# Reading an antibody interface with the RimO TRAM domain

The target is the TRAM domain of RimO, the ribosomal protein uS12 methylthiotransferase, from Kineococcus radiotolerans: EERLGEVVEVLVESVVDEDGDPHVVGRAAHQGPDVDGETELDLPAGFVVHVGDLVTARVTGVAGADLLAEPLV

The binder is an antibody Fv that starts as: VH: EVQLVESGGGLVKPGGSLRLSCAASGYSIIFYAIHWVRQAPGKGLEWIGYITASKGETHYNEKFKTRFTISVDKAKNSAYLQMNSLRAEDTAVYYCTRSRRHSPLLKYWGQGTLVTVSS VL: DIQMTQSPSSLSASVGDRVTITCRASEDISNNLAWYQQKPGKVPKLLIYDASNLRTGVPSRFSGTGSGTDYTLTISSLQPEDVATYFCQQTYDSNVTFGQGTKLEIK

Numbering runs sequentially along each chain, without an antibody scheme. Binder residues carry VH or VL, and all others belong to the target. Every structure and change in binding here is a model's prediction, with nothing measured at the bench.

The site is strongly acidic. At the start, the target's turn from Glu18 to Asp21 meets VH Leu105, VH Lys107 and the region around CDR-L2. VH Arg100, VH Arg101 and VH Lys55 form salt bridges with Glu40, Asp42 and Glu70, respectively. VH Ile30 and VH Phe31 cover a more hydrophobic patch that includes Val62, Ala63 and Leu68.

## The heavy-chain loops across the site

What does VH F31L + Y32F + S54R do to the starting design? Predicted binding is far weaker. VH Phe31 originally rests against Glu40, Ala63, Leu67 and Leu68, while the other two positions only graze the target. Leucine may cover that patch less well than a ring, but the model cannot place this variant reliably, so its contacts are unknown and no single swap can be blamed.

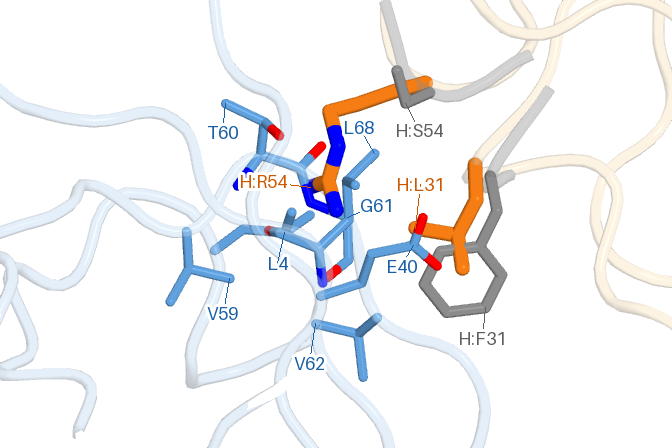
VH F31L + S54R overlaid on the earlier pose near Glu40, Thr60 and Leu68, with old side chains gray, new ones orange and target residues blue. These views use one predicted model apiece and draw its polar contacts as dashes; the discussion ignores those that don't recur across predictions.

How about VH S103R, which adds a positive charge to CDR-H3? The ranking hardly moves, and the starting design stays. The serine skims Gly20 and Asp21, whereas the arginine hydrogen-bonds to the Gly20 backbone without finding a salt bridge.

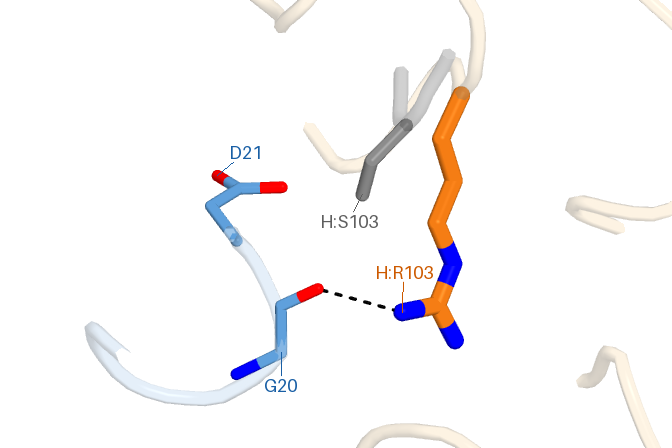
VH S103R beside target Gly20 and Asp21.

What follows from VH S28N + K55L + R100K, one swap in each heavy-chain CDR? This variant ranks higher and becomes the best design so far. VH Leu55 keeps the contact with Thr60 but gives up the salt bridge to Glu70, which VH Arg101 takes over. VH Lys100 holds Asp21 and Glu40 as the arginine did, though it leaves His23. VH Asn28, like the serine, only brushes Ala63, and VH His102 now lies against Asp42 and Leu43. Freeing Glu70 may let CDR-H3 settle better, but the swaps cannot be credited separately.

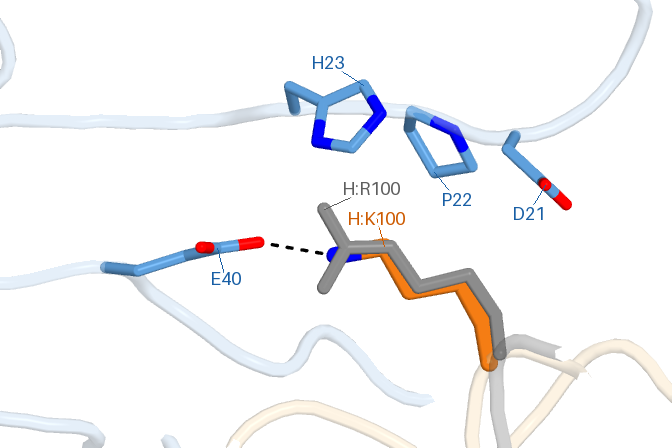
VH R100K among target Asp21, Pro22, His23 and Glu40.

## CDR-H3 and the surface around Asp42

Where does VH N28S + K100R + H102Y leave this design? It ranks lower, and the swaps are dropped. The two reversions keep essentially the same contacts. VH Tyr102 covers Asp42, Leu43 and Pro44 as the histidine did and adds a hydrogen bond to Glu70, while VH Arg98 gains a salt bridge to Asp21. These contacts do not explain the decline.

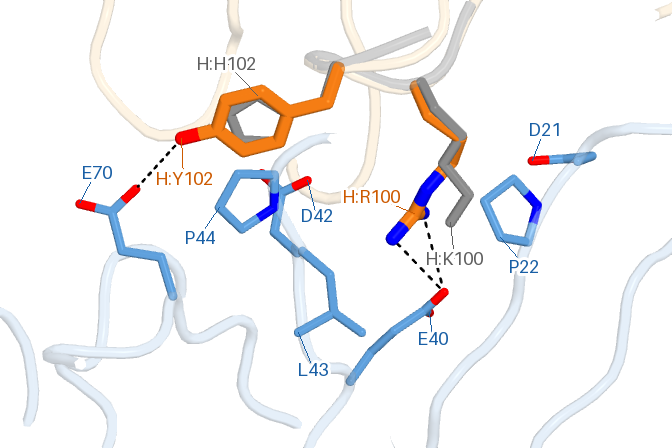
VH K100R + H102Y with target Asp21, Glu40, Asp42, Pro44 and Glu70.

And if the swaps are VH K100R + R101P + VL L54I? The variant is predicted to bind far more weakly. VH Arg100 adds polar contacts with Asp21, Pro22 and His23, but VH Pro101 leans on Asp42 in place of the salt bridge to Glu70. VH Lys107 also loses its bridge to Asp21, while VL position 54 remains peripheral. Proline removes a charge and restricts the backbone, so it plausibly disturbs the loop.

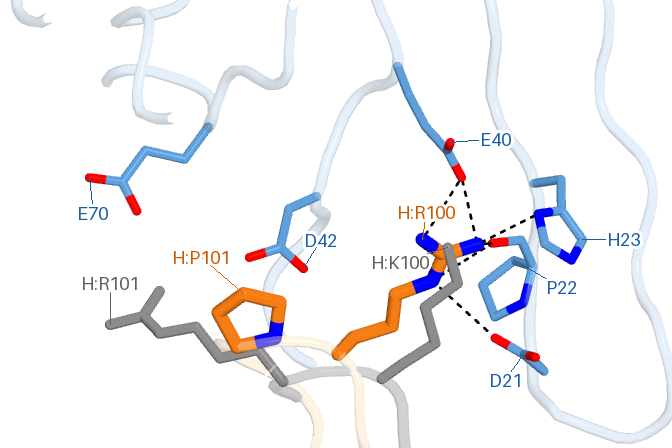
VH K100R + R101P near target Asp21, His23, Glu40, Asp42 and Glu70.

What does VH H102Y do by itself? It is predicted to strengthen binding and is carried forward. The larger ring keeps Asp42, Leu43 and Pro44 and reaches Glu70, both touching it and forming a hydrogen bond. The earlier decline with this tyrosine therefore points to its companions, VH N28S + K100R, singly or together.

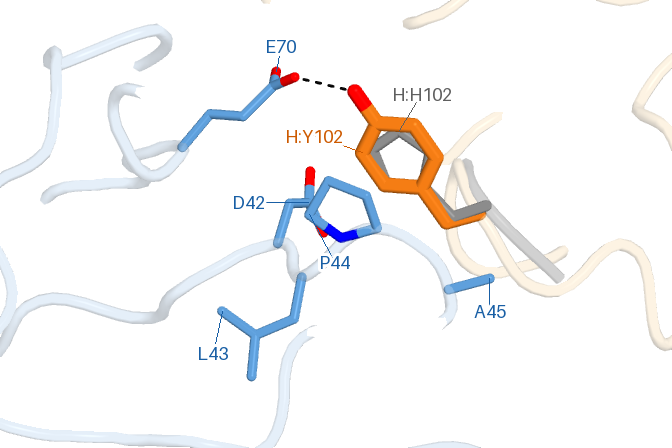
VH H102Y against target Asp42, Leu43, Pro44 and Glu70.

With the tyrosine in place, how does VH T52I + S103R + P104L fare? Predicted binding is stronger, making this the best design so far. Neither VH position 52 nor 104 holds a lasting contact with the target before or after, and VH Arg103 meets the Gly20 backbone and Pro22 just as the serine did. Elsewhere, VH Asn28 settles onto Ala63 and VH Arg101 onto Asp42, while VH Tyr102 lets go of Glu70. The benefit may be indirect, perhaps through a change in loop shape.

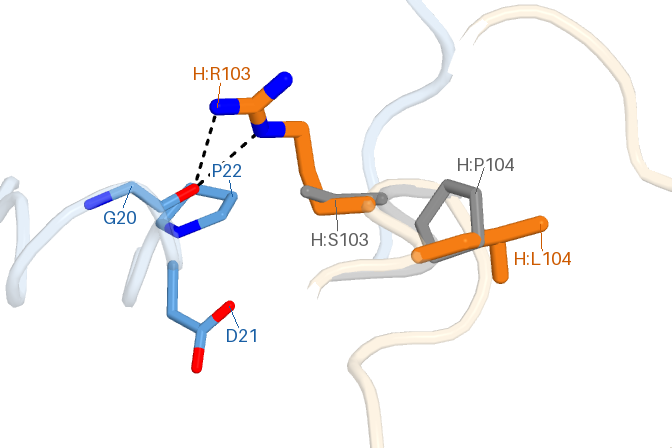
VH S103R + P104L near target Gly20, Asp21 and Pro22.

What happens when VH Y102H restores the histidine in this setting? The variant ranks far lower. Histidine still touches Asp42, Leu43 and Pro44 and even hydrogen-bonds to Glu70, but VH Asn28, VH Leu55 and VH Arg101 lose their packing against Ala63, Thr60 and Asp42. The tyrosine's value seems to lie in how its ring seats the wider interface, more than in any bond to Glu70.

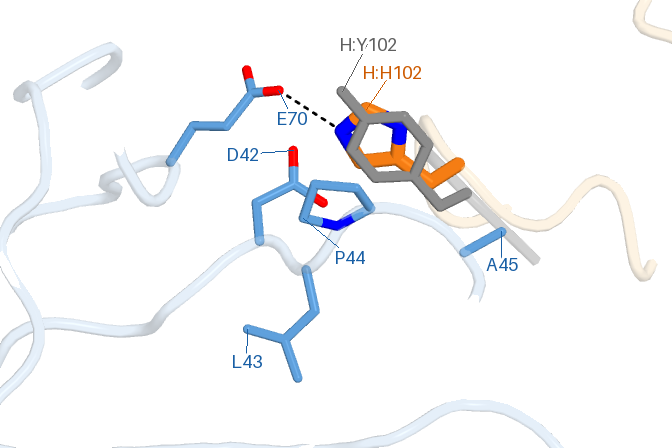
VH Y102H beside target Asp42, Leu43, Pro44 and Glu70.

## The strands bearing Glu40, Leu68 and Glu70

How does the model judge VH L55K + K100R + VL N95S? It finds this variant much less likely to bind. Yet VH Lys55 regains Glu70 while keeping Thr60, VH Arg100 adds a hydrogen bond to His23, and VH Arg101 gains a salt bridge to Asp42. VL position 95 has no stable contact either way. The contacts offer no clear cause, although exposed salt bridges often repay little of the cost of shedding water.

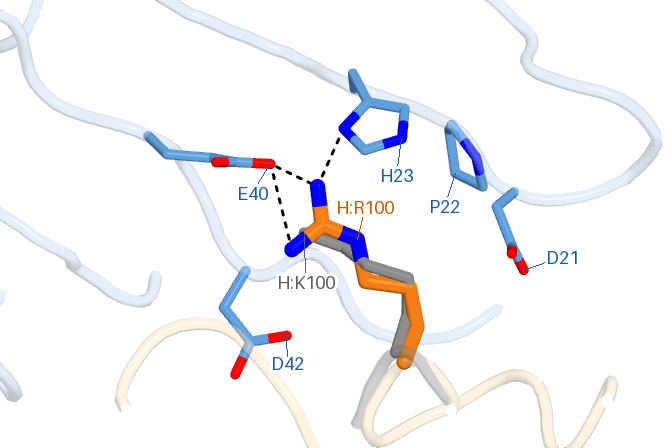
VH K100R among target Asp21, His23, Glu40 and Asp42.

What comes of VH F31G + R101N + Y108F? The set is predicted to weaken binding greatly. VH Gly31 retains only a trace of contact with Leu68, where the ring covered Glu40, Ala63 and Leu68, and VH Ile30 slips off Gly61 and Val62. VH Asn101 hydrogen-bonds to Asp42 but lacks the salt bridge to Glu70, and VH Phe108 loses a faint touch on Glu18. Lost hydrophobic cover and lost charge pairing are both plausible causes.

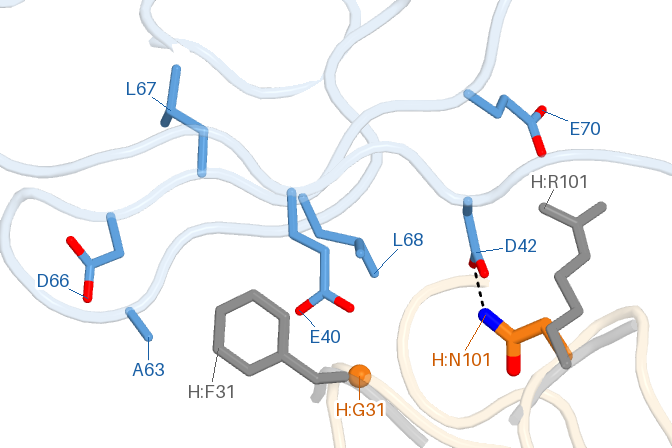
VH F31G + R101N with target Glu40, Asp42, Ala63, Leu68 and Glu70.

## The acidic turn and its neighbors

Does VL T56S change anything at the turn? Predicted binding is about the same, and the threonine stays. Both residues hydrogen-bond to Asp19 through backbone and side chain, which suggests that threonine's extra methyl group matters little.

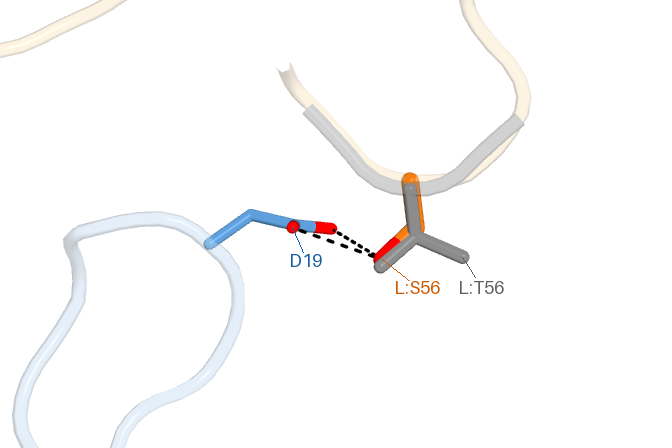
VL T56S beside target Asp19.

What is the effect of VH K100R + R103S + VL N95S? The variant is predicted to bind more weakly. VH Ser103 trades the Gly20 backbone and Pro22 for a hydrogen bond to Asp21, VH Arg100 adds contact with His23, and VL Ser95 finds no lasting partner. VH Lys107 gains contact with Asp19 and loses its salt bridge to Glu18. This rearranged grip may suit the turn less well, though no one swap is isolated.

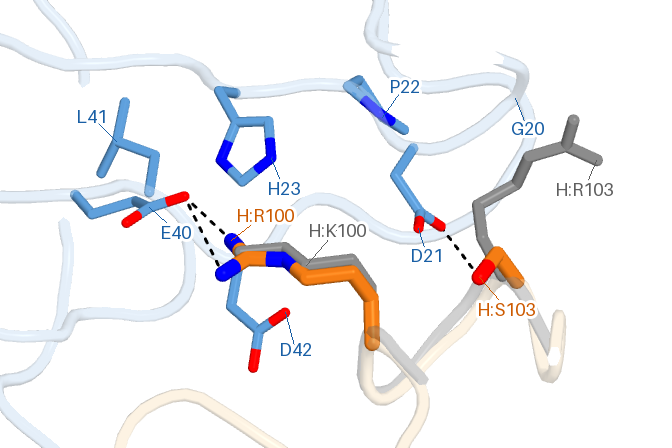
VH K100R + R103S near target Gly20, Asp21, Pro22, His23 and Glu40.

How does the interface take VH Y102Q + R103M + VL T56R? Predicted binding is much weaker. VH Gln102 keeps the tyrosine's partners and adds Glu70, but has no ring. VH Met103 leaves Gly20 and Pro22 for Ala45, and VL Arg56 keeps only the backbone hydrogen bond to Asp19. A looser hold on the turn and the missing aromatic surface could both contribute.

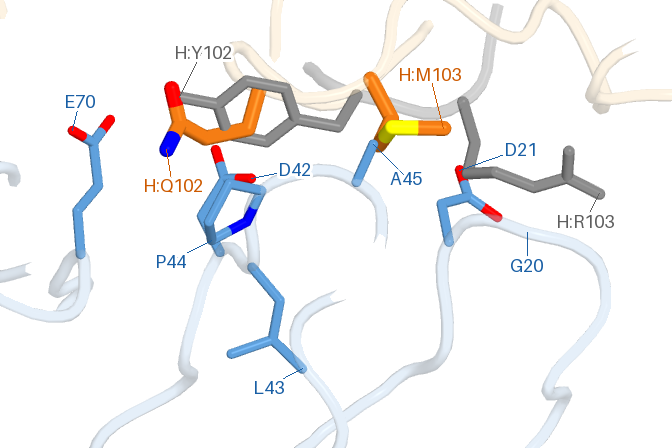
VH Y102Q + R103M with target Gly20, Asp42, Pro44, Ala45 and Glu70.

## CDR-H3 between Asp21 and Glu70

What does this acidic site make of VH I52K + K100R + Y102R? The variant ranks far lower. VH Arg102 forms salt bridges with Asp42 and Glu70 but leaves Leu43, VH Arg100 adds Pro22 and His23, and VH position 52 still has no regular partner. Meanwhile, the bridges from VH Arg101 to Glu70 and VH Lys107 to Glu18 disappear. The new charges may partly displace existing pairs.

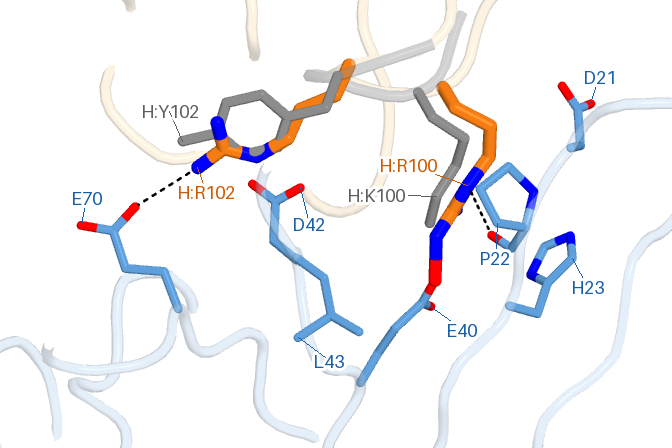
VH K100R + Y102R among target Asp21, His23, Glu40, Asp42 and Glu70.

What if the only swap is VH K100T? By the model, binding becomes far less likely. Threonine still touches Asp21, but it is short and neutral, and the salt bridge to Glu40 goes. VH Phe31 also leaves Glu40, and packing against Thr60 and Pro22 is lost. The lysine's reach and charge appear to anchor more than its own position.

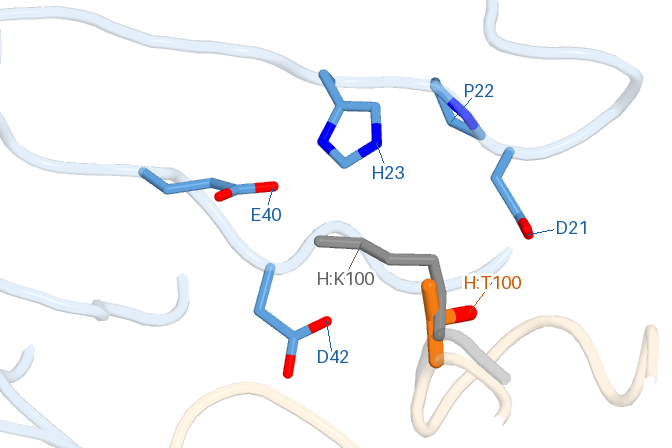
VH K100T near target Asp21, His23 and Glu40.

## Around the rim of the site

Does adding a methyl group with VH S54T matter? Predicted binding is weaker. The serine only skirts Thr60, Gly61 and Leu68, whereas threonine presses against Thr60 and hydrogen-bonds to its backbone. VH Tyr102 regains its bond to Glu70, but VH Phe31 loses Glu40. The branched side chain may nudge the neighboring loops out of their preferred fit.

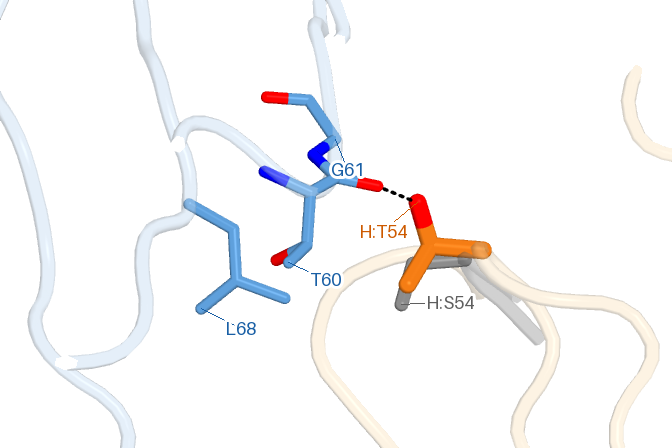
VH S54T beside target Thr60, Gly61 and Leu68.

How does VH Y102R fare alone? It is predicted to weaken binding sharply. Arginine keeps Asp42, Leu43 and Pro44 and adds a salt bridge to Glu70. Across the interface, however, VH Ile30 comes off Gly61, Val62 and Ala63, and VH Phe31 moves onto Gly61 and Val62. As with histidine, replacing the tyrosine seems to alter how the whole binder sits.

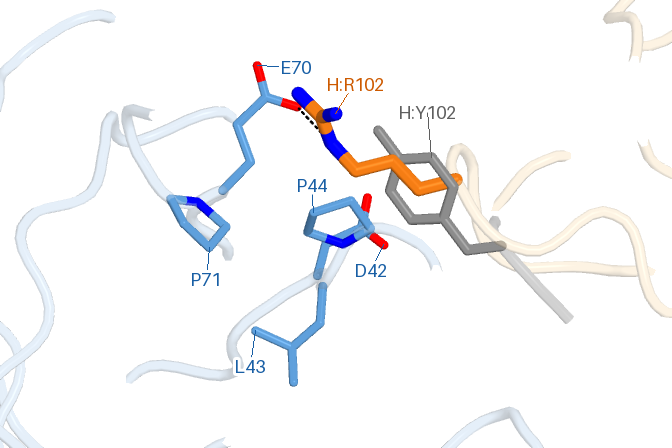
VH Y102R against target Asp42, Leu43, Pro44 and Glu70.

What happens when VL L54G removes a side chain from CDR-L2? The ranking is essentially unchanged, and the leucine is kept. Either residue makes only glancing contact with Asp19, so this side chain probably contributes little to the interface.

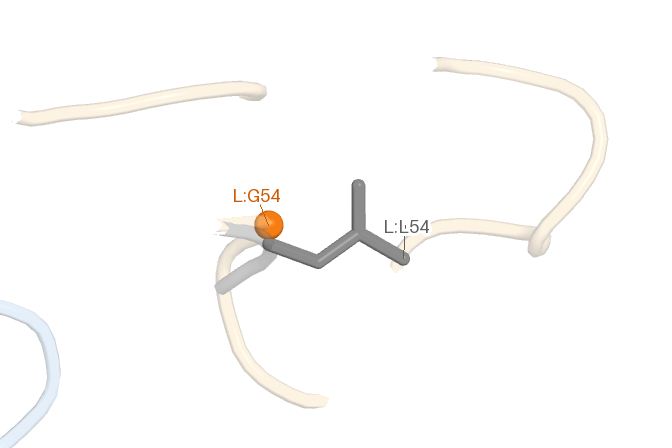
VL L54G in close-up, with no target residue near enough to be drawn.

## The interface as a whole

The best design overall carries VH S28N + T52I + K55L + R100K + H102Y + S103R + P104L, with VL unchanged. It ranks far higher than the start, and the model is confident in its interface.

Its sequences are: VH: EVQLVESGGGLVKPGGSLRLSCAASGYNIIFYAIHWVRQAPGKGLEWIGYIIASLGETHYNEKFKTRFTISVDKAKNSAYLQMNSLRAEDTAVYYCTRSKRYRLLLKYWGQGTLVTVSS VL: DIQMTQSPSSLSASVGDRVTITCRASEDISNNLAWYQQKPGKVPKLLIYDASNLRTGVPSRFSGTGSGTDYTLTISSLQPEDVATYFCQQTYDSNVTFGQGTKLEIK

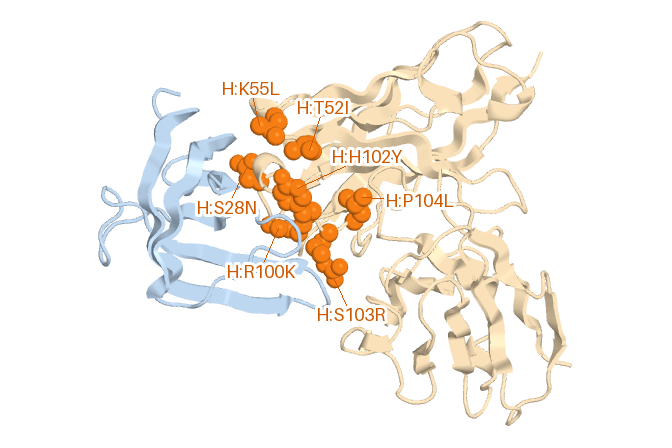
The final complex, with the target pale blue, the binder pale orange and side chains that differ from the start as orange spheres.

The predictions favor a CDR-H3 with carefully placed positive charges: VH Lys100 at Glu40, VH Arg101 at Glu70, and VH Lys107 at Glu18 and Asp21. At VH position 100, threonine is very costly, and every return to arginine ranks lower, though always alongside other swaps. At VH position 102, tyrosine over Asp42, Leu43 and Pro44 outranks both histidine and arginine in direct comparisons.

Around that core, the favored designs keep hydrophobic VH Ile30 and aromatic VH Phe31 on the patch around Ala63, with a small VH Ser54 nearby. VH Leu55 on Thr60 and VH Arg103 at Gly20 belong to successful combinations, without evidence that either helps alone. On the light chain, VL Tyr49 and VL Arg55 lie against Asp19, and either threonine or serine supplies a hydroxyl at VL position 56.

The predictions argue against combinations that shrink VH Phe31 or remove the charge of VH Arg101, and against adding positive residues simply because the target is acidic. A new salt bridge or hydrogen bond often accompanies weaker predicted binding, so each swap is best judged by what happens across the whole interface.